The starting design is a 94-residue helical minibinder that rests mainly its second and fifth helices against the target, a DUF1033 family protein from Granulicatella.

Target sequence: MYCVIQTKGVDEPWWMMDDWKEMIVLEEFCSTLEEAKELYKQLVETYTAKYQMKREKHFSCAFWDENECEYCESCEDCLQIYYGVLILTPEGKLYSEGE

Starting binder sequence: SLLIERFVDNLKKLEENFGISLEMFFEDVAHALGKGEITREEFVEVATQAAASISEKRLRKIVEALDNPGGPDAMKAAHTAIFMVKAQARKLNQ

Binder helix 2 lies against the target's Trp14 and Trp15 and offers acidic side chains to its Arg55 and Lys57. Helix 5 runs along the target loop that holds those tryptophans and reaches the region from Ser74 to Leu79. Between these helices in the chain, the binder's Ser55 and Arg58 engage target Glu76. All structures and effects described here are computational predictions assessed at the interface, not measurements. Each mutant is made from and compared with the working design, meaning the best one so far.

His31→Glu, in helix 2 of the starting binder, is expected to reduce affinity. The histidine leans against target Arg55, and although a glutamate might seem a natural partner for arginine, the mutant cannot be placed reliably on the target. One possibility is that this site needs the flat face of a ring more than another negative charge.

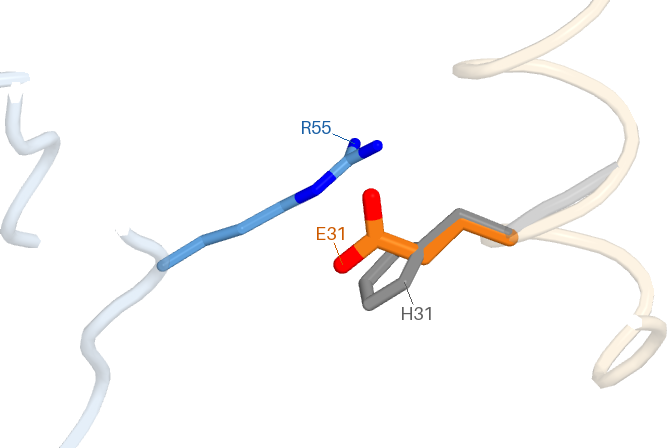
His31→Glu overlaid on the earlier design's pose near target Arg55, with the old side chain gray, the new one orange and target residues blue. Each close-up shows one of several predicted models, with close polar atoms joined by dashes; the text counts only contacts that most of the models share.

In binder helix 5, His79→Asn is also expected to reduce affinity. His79 fits against the target's Asp11 and Met17 and hydrogen-bonds to Asp19. Asparagine can form hydrogen bonds too, but may be too small to bridge this patch. The mutant's placement is too uncertain to confirm that.

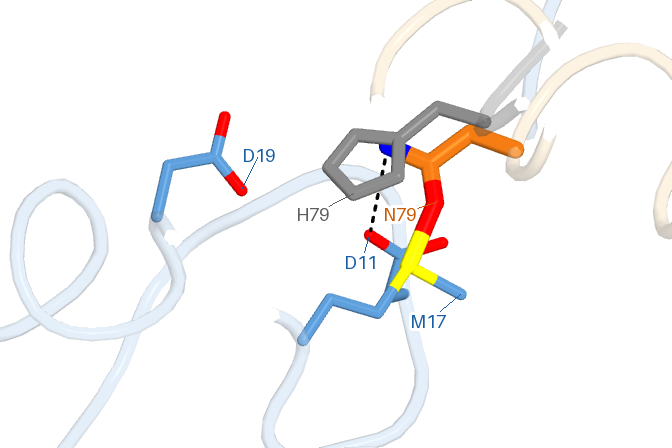
His79→Asn with target Asp11, Met17 and Asp19.

Reduced affinity is likewise expected from Lys86→Asn, further along the same helix. The lysine forms a salt bridge with target Glu12, which a short, neutral amide cannot reproduce, and no dependable bound arrangement emerges for the mutant.

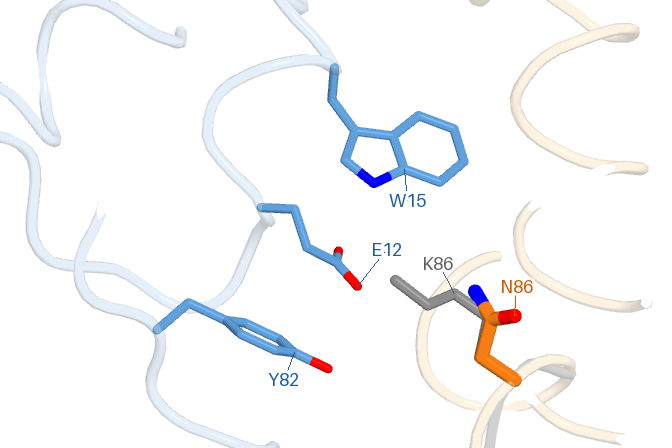
Lys86→Asn overlaid on the earlier design's pose, with target Glu12, Trp15 and Tyr82.

Near the binder's C terminus, Lys91→Arg is expected to leave affinity about the same. Both side chains form a salt bridge with target Asp77, suggesting that the positive charge matters more than the group carrying it. The working design keeps lysine.

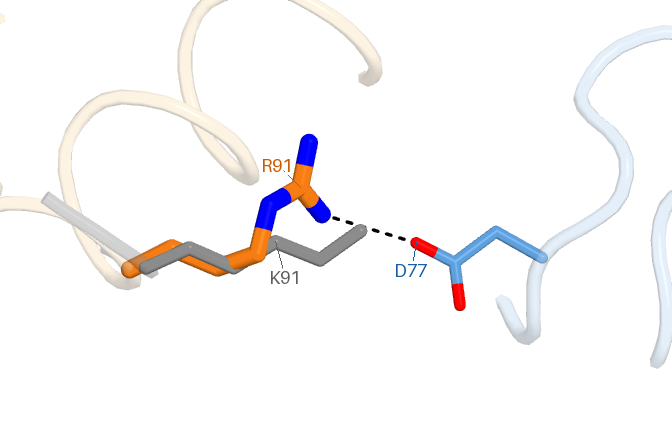
Lys91→Arg beside target Asp77.

The binder substitution Lys86→Ala is expected to reduce affinity. The charge that pairs with target Glu12 is gone, and the complex again has no trustworthy geometry. Alanine suits a helix much better than asparagine does, so the missing salt bridge is a likelier explanation for both results than a destabilized helix.

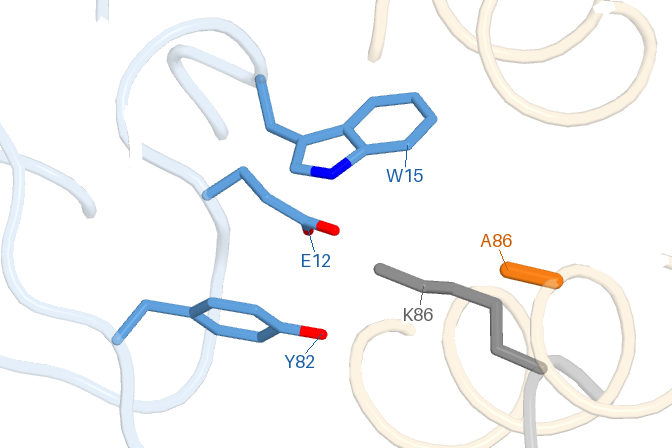
Lys86→Ala with target Glu12, Trp15 and Tyr82.

Back in helix 2, His31→Phe is expected to enhance affinity greatly. Phenylalanine keeps the contact with target Arg55 and also reaches Trp64, while elsewhere binder Arg90 gains a hydrogen bond to target Tyr82. A larger, nonpolar ring probably covers the flat surfaces of arginine and tryptophan better, which also fits the glutamate result. Phe31 enters the working design.

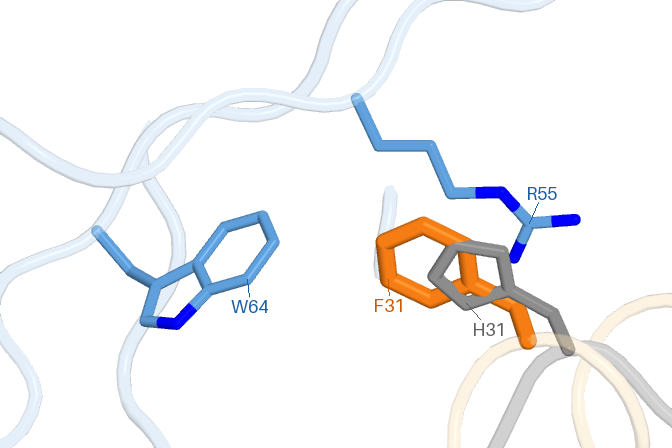
His31→Phe with target Arg55 and Trp64.

Ser53→Arg, in binder helix 3, is expected to enhance affinity by another large margin. Serine only grazes target Glu76, whereas arginine forms a salt bridge with Asp77. Its length and charge appear well matched to this acidic stretch. A hydrogen bond also appears between binder Thr80 and target Ser74. The working design now carries Phe31 and Arg53.

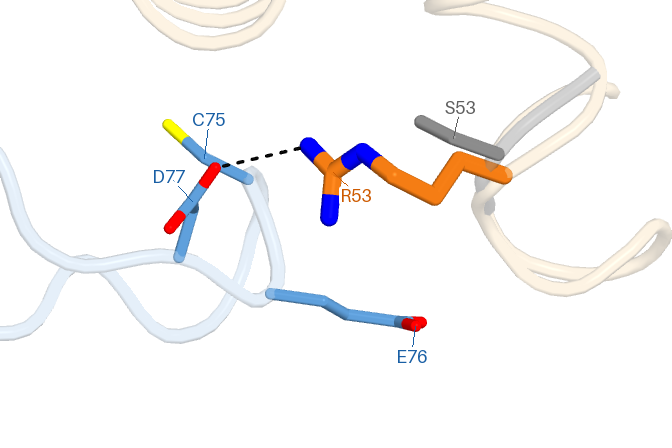
Ser53→Arg with target Cys75, Glu76 and Asp77.

With Lys91→Tyr in helix 5, the expectation is sharply reduced affinity. The salt bridge to target Asp77 disappears, and tyrosine finds no lasting contact to replace it. Given that arginine is tolerated here, the position seems to need a positive charge, even with binder Arg53 available to the same aspartate.

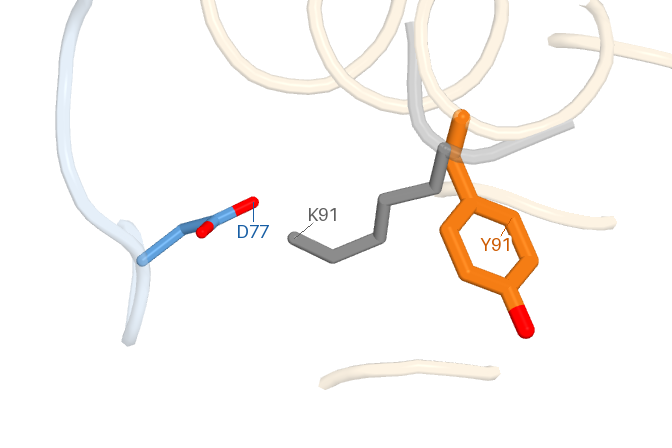
Lys91→Tyr near target Asp77.

Glu27→Tyr, in helix 2, is expected to reduce affinity substantially. Glutamate forms a salt bridge with target Lys57, while tyrosine lies against Arg55 and Lys57 and makes a backbone hydrogen bond with Arg55. Elsewhere, binder Ile20 gains contact with target Trp15, but hydrogen bonds from binder Ser55 to target Glu76 and from binder Thr80 to target Ser74 are lost. The added packing apparently cannot repay the lost charge pair and polar contacts.

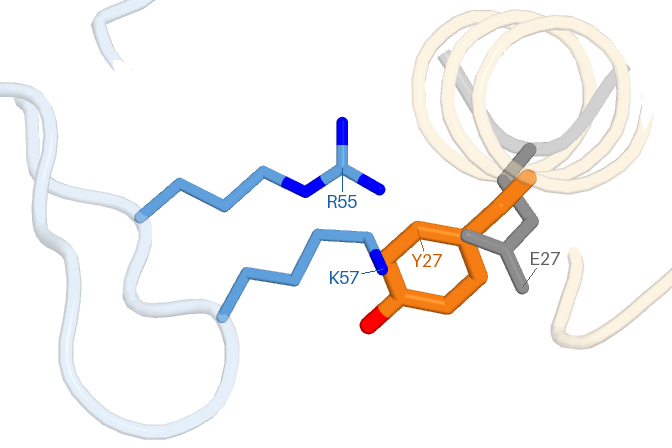
Glu27→Tyr with target Arg55 and Lys57.

In helix 3, the Arg53→Asn mutant is expected to have reduced affinity. It gives up the salt bridge to target Asp77 and, like the original serine, merely brushes Glu76. Polarity alone seems insufficient without arginine's reach and charge, and Arg53 stays.

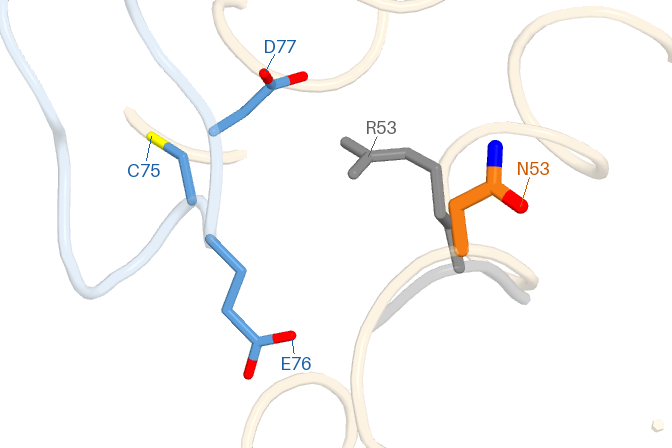
Arg53→Asn with target Cys75, Glu76 and Asp77.

Arg58→Gln, in binder helix 4, is expected to reduce affinity as well. In the working design, this arginine lies across the target's Glu73, Ser74 and Glu76, forming salt bridges with the glutamates. Glutamine retains only the packing against Glu76. Losing a positive charge beside this acidic surface is the likely cost, and a contact gained between binder Ile20 and target Trp15 does not offset it.

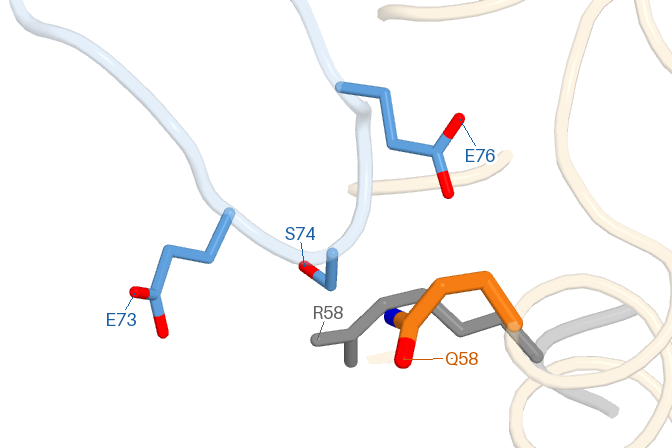
Arg58→Gln with target Glu73, Ser74 and Glu76.

Ile82→Val, in helix 5, is expected to reduce affinity severely. Both residues touch target Trp15, so the contacts do not explain the size of the effect. Valine is one carbon smaller and less favorable in a helix, and it may fit more loosely against the tryptophan.

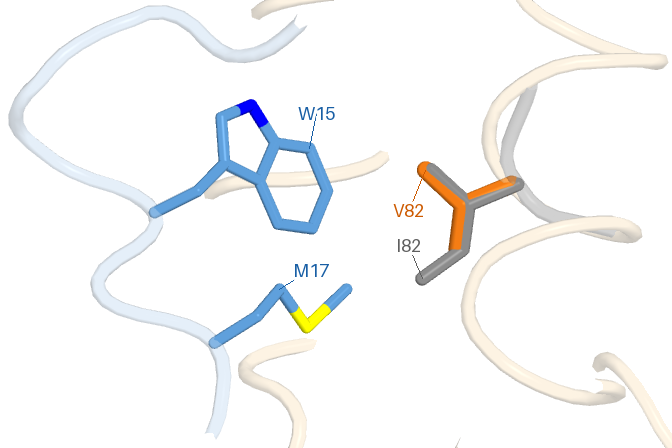
Ile82→Val with target Trp15 and Met17.

For Met24→Gln in helix 2, reduced affinity is again the expected result. Either side chain sits against the target's Trp14 and Trp15. With the partners unchanged, the difference may lie in chemistry: methionine's flexible, nonpolar chain suits aromatic rings, whereas glutamine's amide is costly to remove from water.

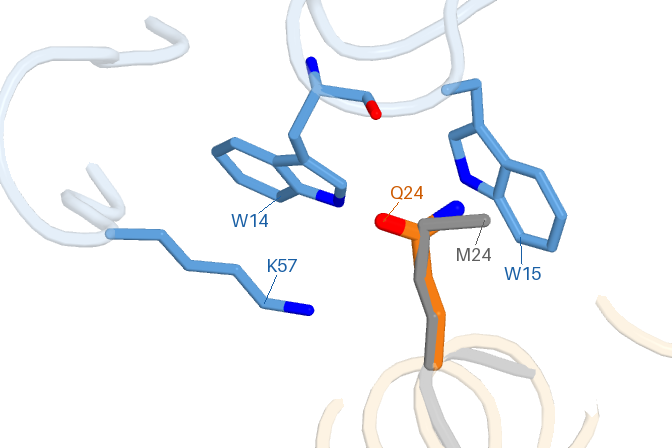
Met24→Gln with target Trp14, Trp15 and Lys57.

Phe83→Leu, in helix 5, is expected to enhance affinity. Phenylalanine contacts the target's Val10, Asp11, Cys75 and Leu79. Leucine keeps the hydrophobic partners but no longer presses on Asp11, so it may fill the nonpolar patch without crowding a charged neighbor. Leu83 joins Phe31 and Arg53 in the working design.

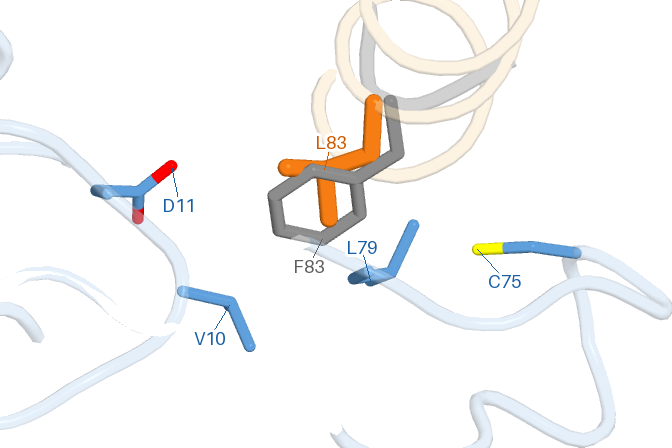
Phe83→Leu with target Val10, Asp11, Cys75 and Leu79.

The same exchange in helix 2, Phe25→Leu, is expected to leave affinity essentially unchanged. Leucine meets target Trp15 as phenylalanine does, which suggests that a hydrophobic side chain can serve here without being aromatic. Phe25 is retained.

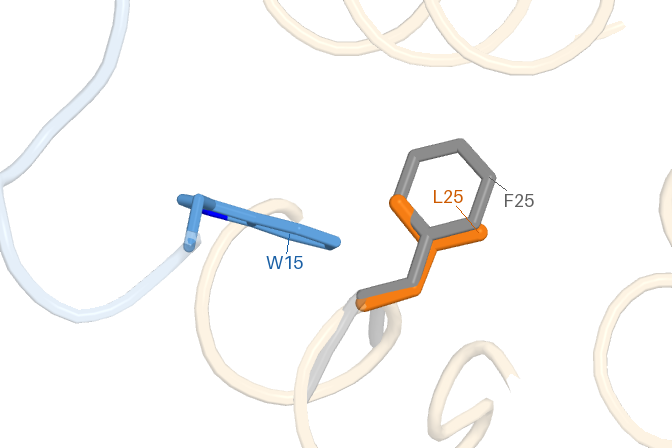
Phe25→Leu beside target Trp15.

Little change in affinity is expected from Thr80→Ile in helix 5. Isoleucine stays against the target's Ser74 and Cys75 but lacks threonine's hydrogen bond to Ser74. Either that bond contributes little or the extra nonpolar surface compensates for it. The working design keeps threonine.

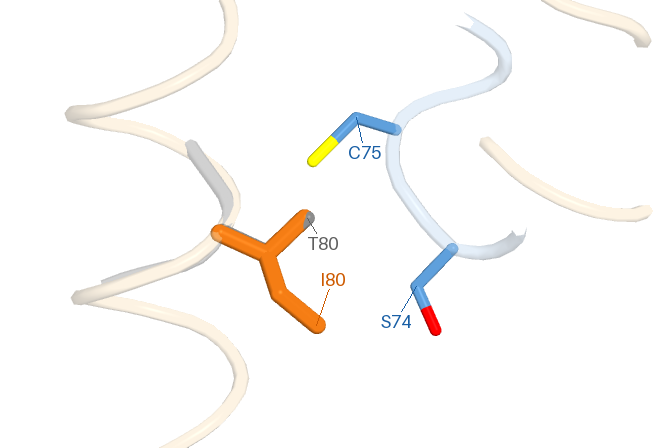
Thr80→Ile with target Ser74 and Cys75.

At the same position, Thr80→Trp is also expected to be about neutral for affinity. Tryptophan likewise contacts target Ser74 and Cys75 without the hydrogen bond, and binder Lys76 picks up a salt bridge to target Asp19. The site seems to have room for bulk without rewarding it, and the substitution is not carried forward.

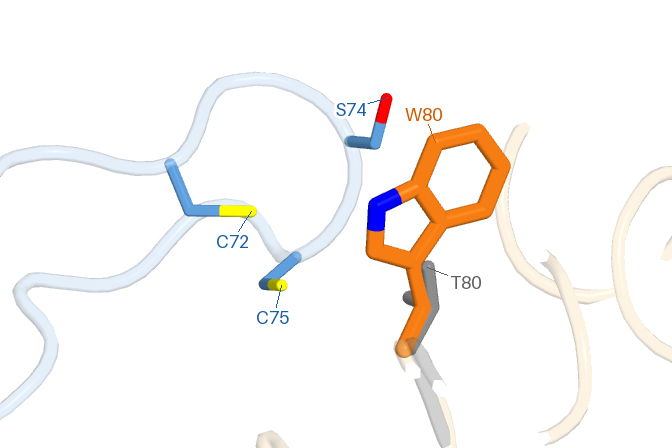
Thr80→Trp with target Cys72, Ser74 and Cys75.

Earlier in helix 5, Met75→Gln is expected to hold affinity roughly steady, so methionine stays. Both side chains rest against target Asp18. Compare binder position 24, where the same exchange is unfavorable: an amide is probably easier to accommodate beside an aspartate than against tryptophans.

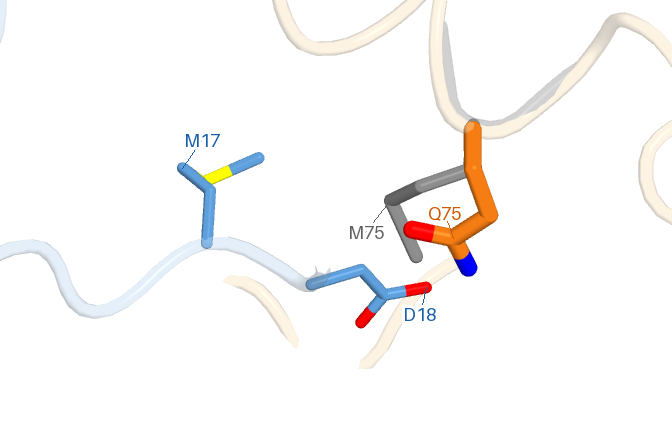
Met75→Gln with target Met17 and Asp18.

Phe31→Tyr, in helix 2, is expected to make no appreciable difference to affinity. Tyrosine preserves the contacts with target Arg55 and Trp64, consistent with the ring doing the work and the hydroxyl adding little. Phe31 remains.

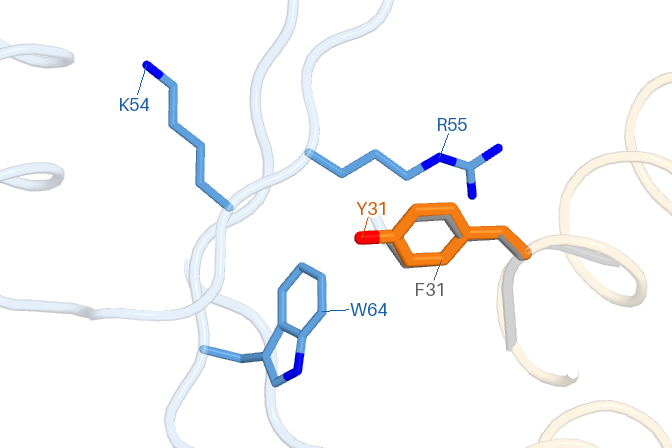
Phe31→Tyr with target Lys54, Arg55 and Trp64.

The best design of the series combines His31→Phe, Ser53→Arg and Phe83→Leu. Its interface is predicted with confidence, and the substitutions together are expected to enhance affinity greatly over the start.

Final binder sequence: SLLIERFVDNLKKLEENFGISLEMFFEDVAFALGKGEITREEFVEVATQAAARISEKRLRKIVEALDNPGGPDAMKAAHTAILMVKAQARKLNQ

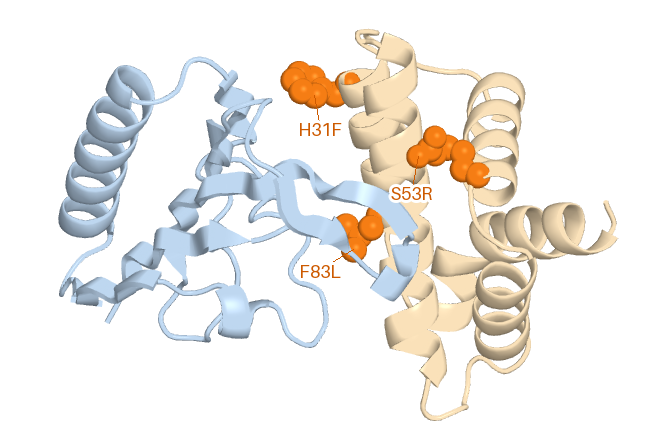
The whole final complex, with the target pale blue, the binder pale orange and the side chains that differ from the start as orange spheres.

Against this target, the predictions favor well-fitted nonpolar contacts supported by complementary charges. Around the target's Trp14 and Trp15, they prefer methionine at binder position 24 and isoleucine at 82, with either phenylalanine or leucine at 25. Binder position 31 does best with phenylalanine or tyrosine against target Arg55 and Trp64, while position 83 does better with leucine than phenylalanine against target Val10, Cys75 and Leu79. Histidine is preferred to asparagine at binder position 79, beside target Asp11 and Met17.

The favored charges mirror the target's surface. Its Lys57 pairs with binder Glu27, and both its Arg55 and Lys57 pair with binder Asp28, which also hydrogen-bonds to the tryptophans but is not varied in this series. Its acidic regions call for positive side chains on the binder: lysine at 86 for Glu12, lysine or arginine at 91 for Asp77, and arginines at 53 and 58 near the stretch from Glu73 to Asp77. The salt bridges of Arg53 and Arg58 do not appear in the final predicted complex, so the preference for these residues is better supported than any exact pairing.

Binder positions 75 and 80 tolerate the substitutions tried and look like the safest places for variation. What the predictions disfavor is neutralizing the paired charges, even in exchange for aromatic packing, putting an acid at 31 or a polar amide at 24, and trimming the side chain at 82.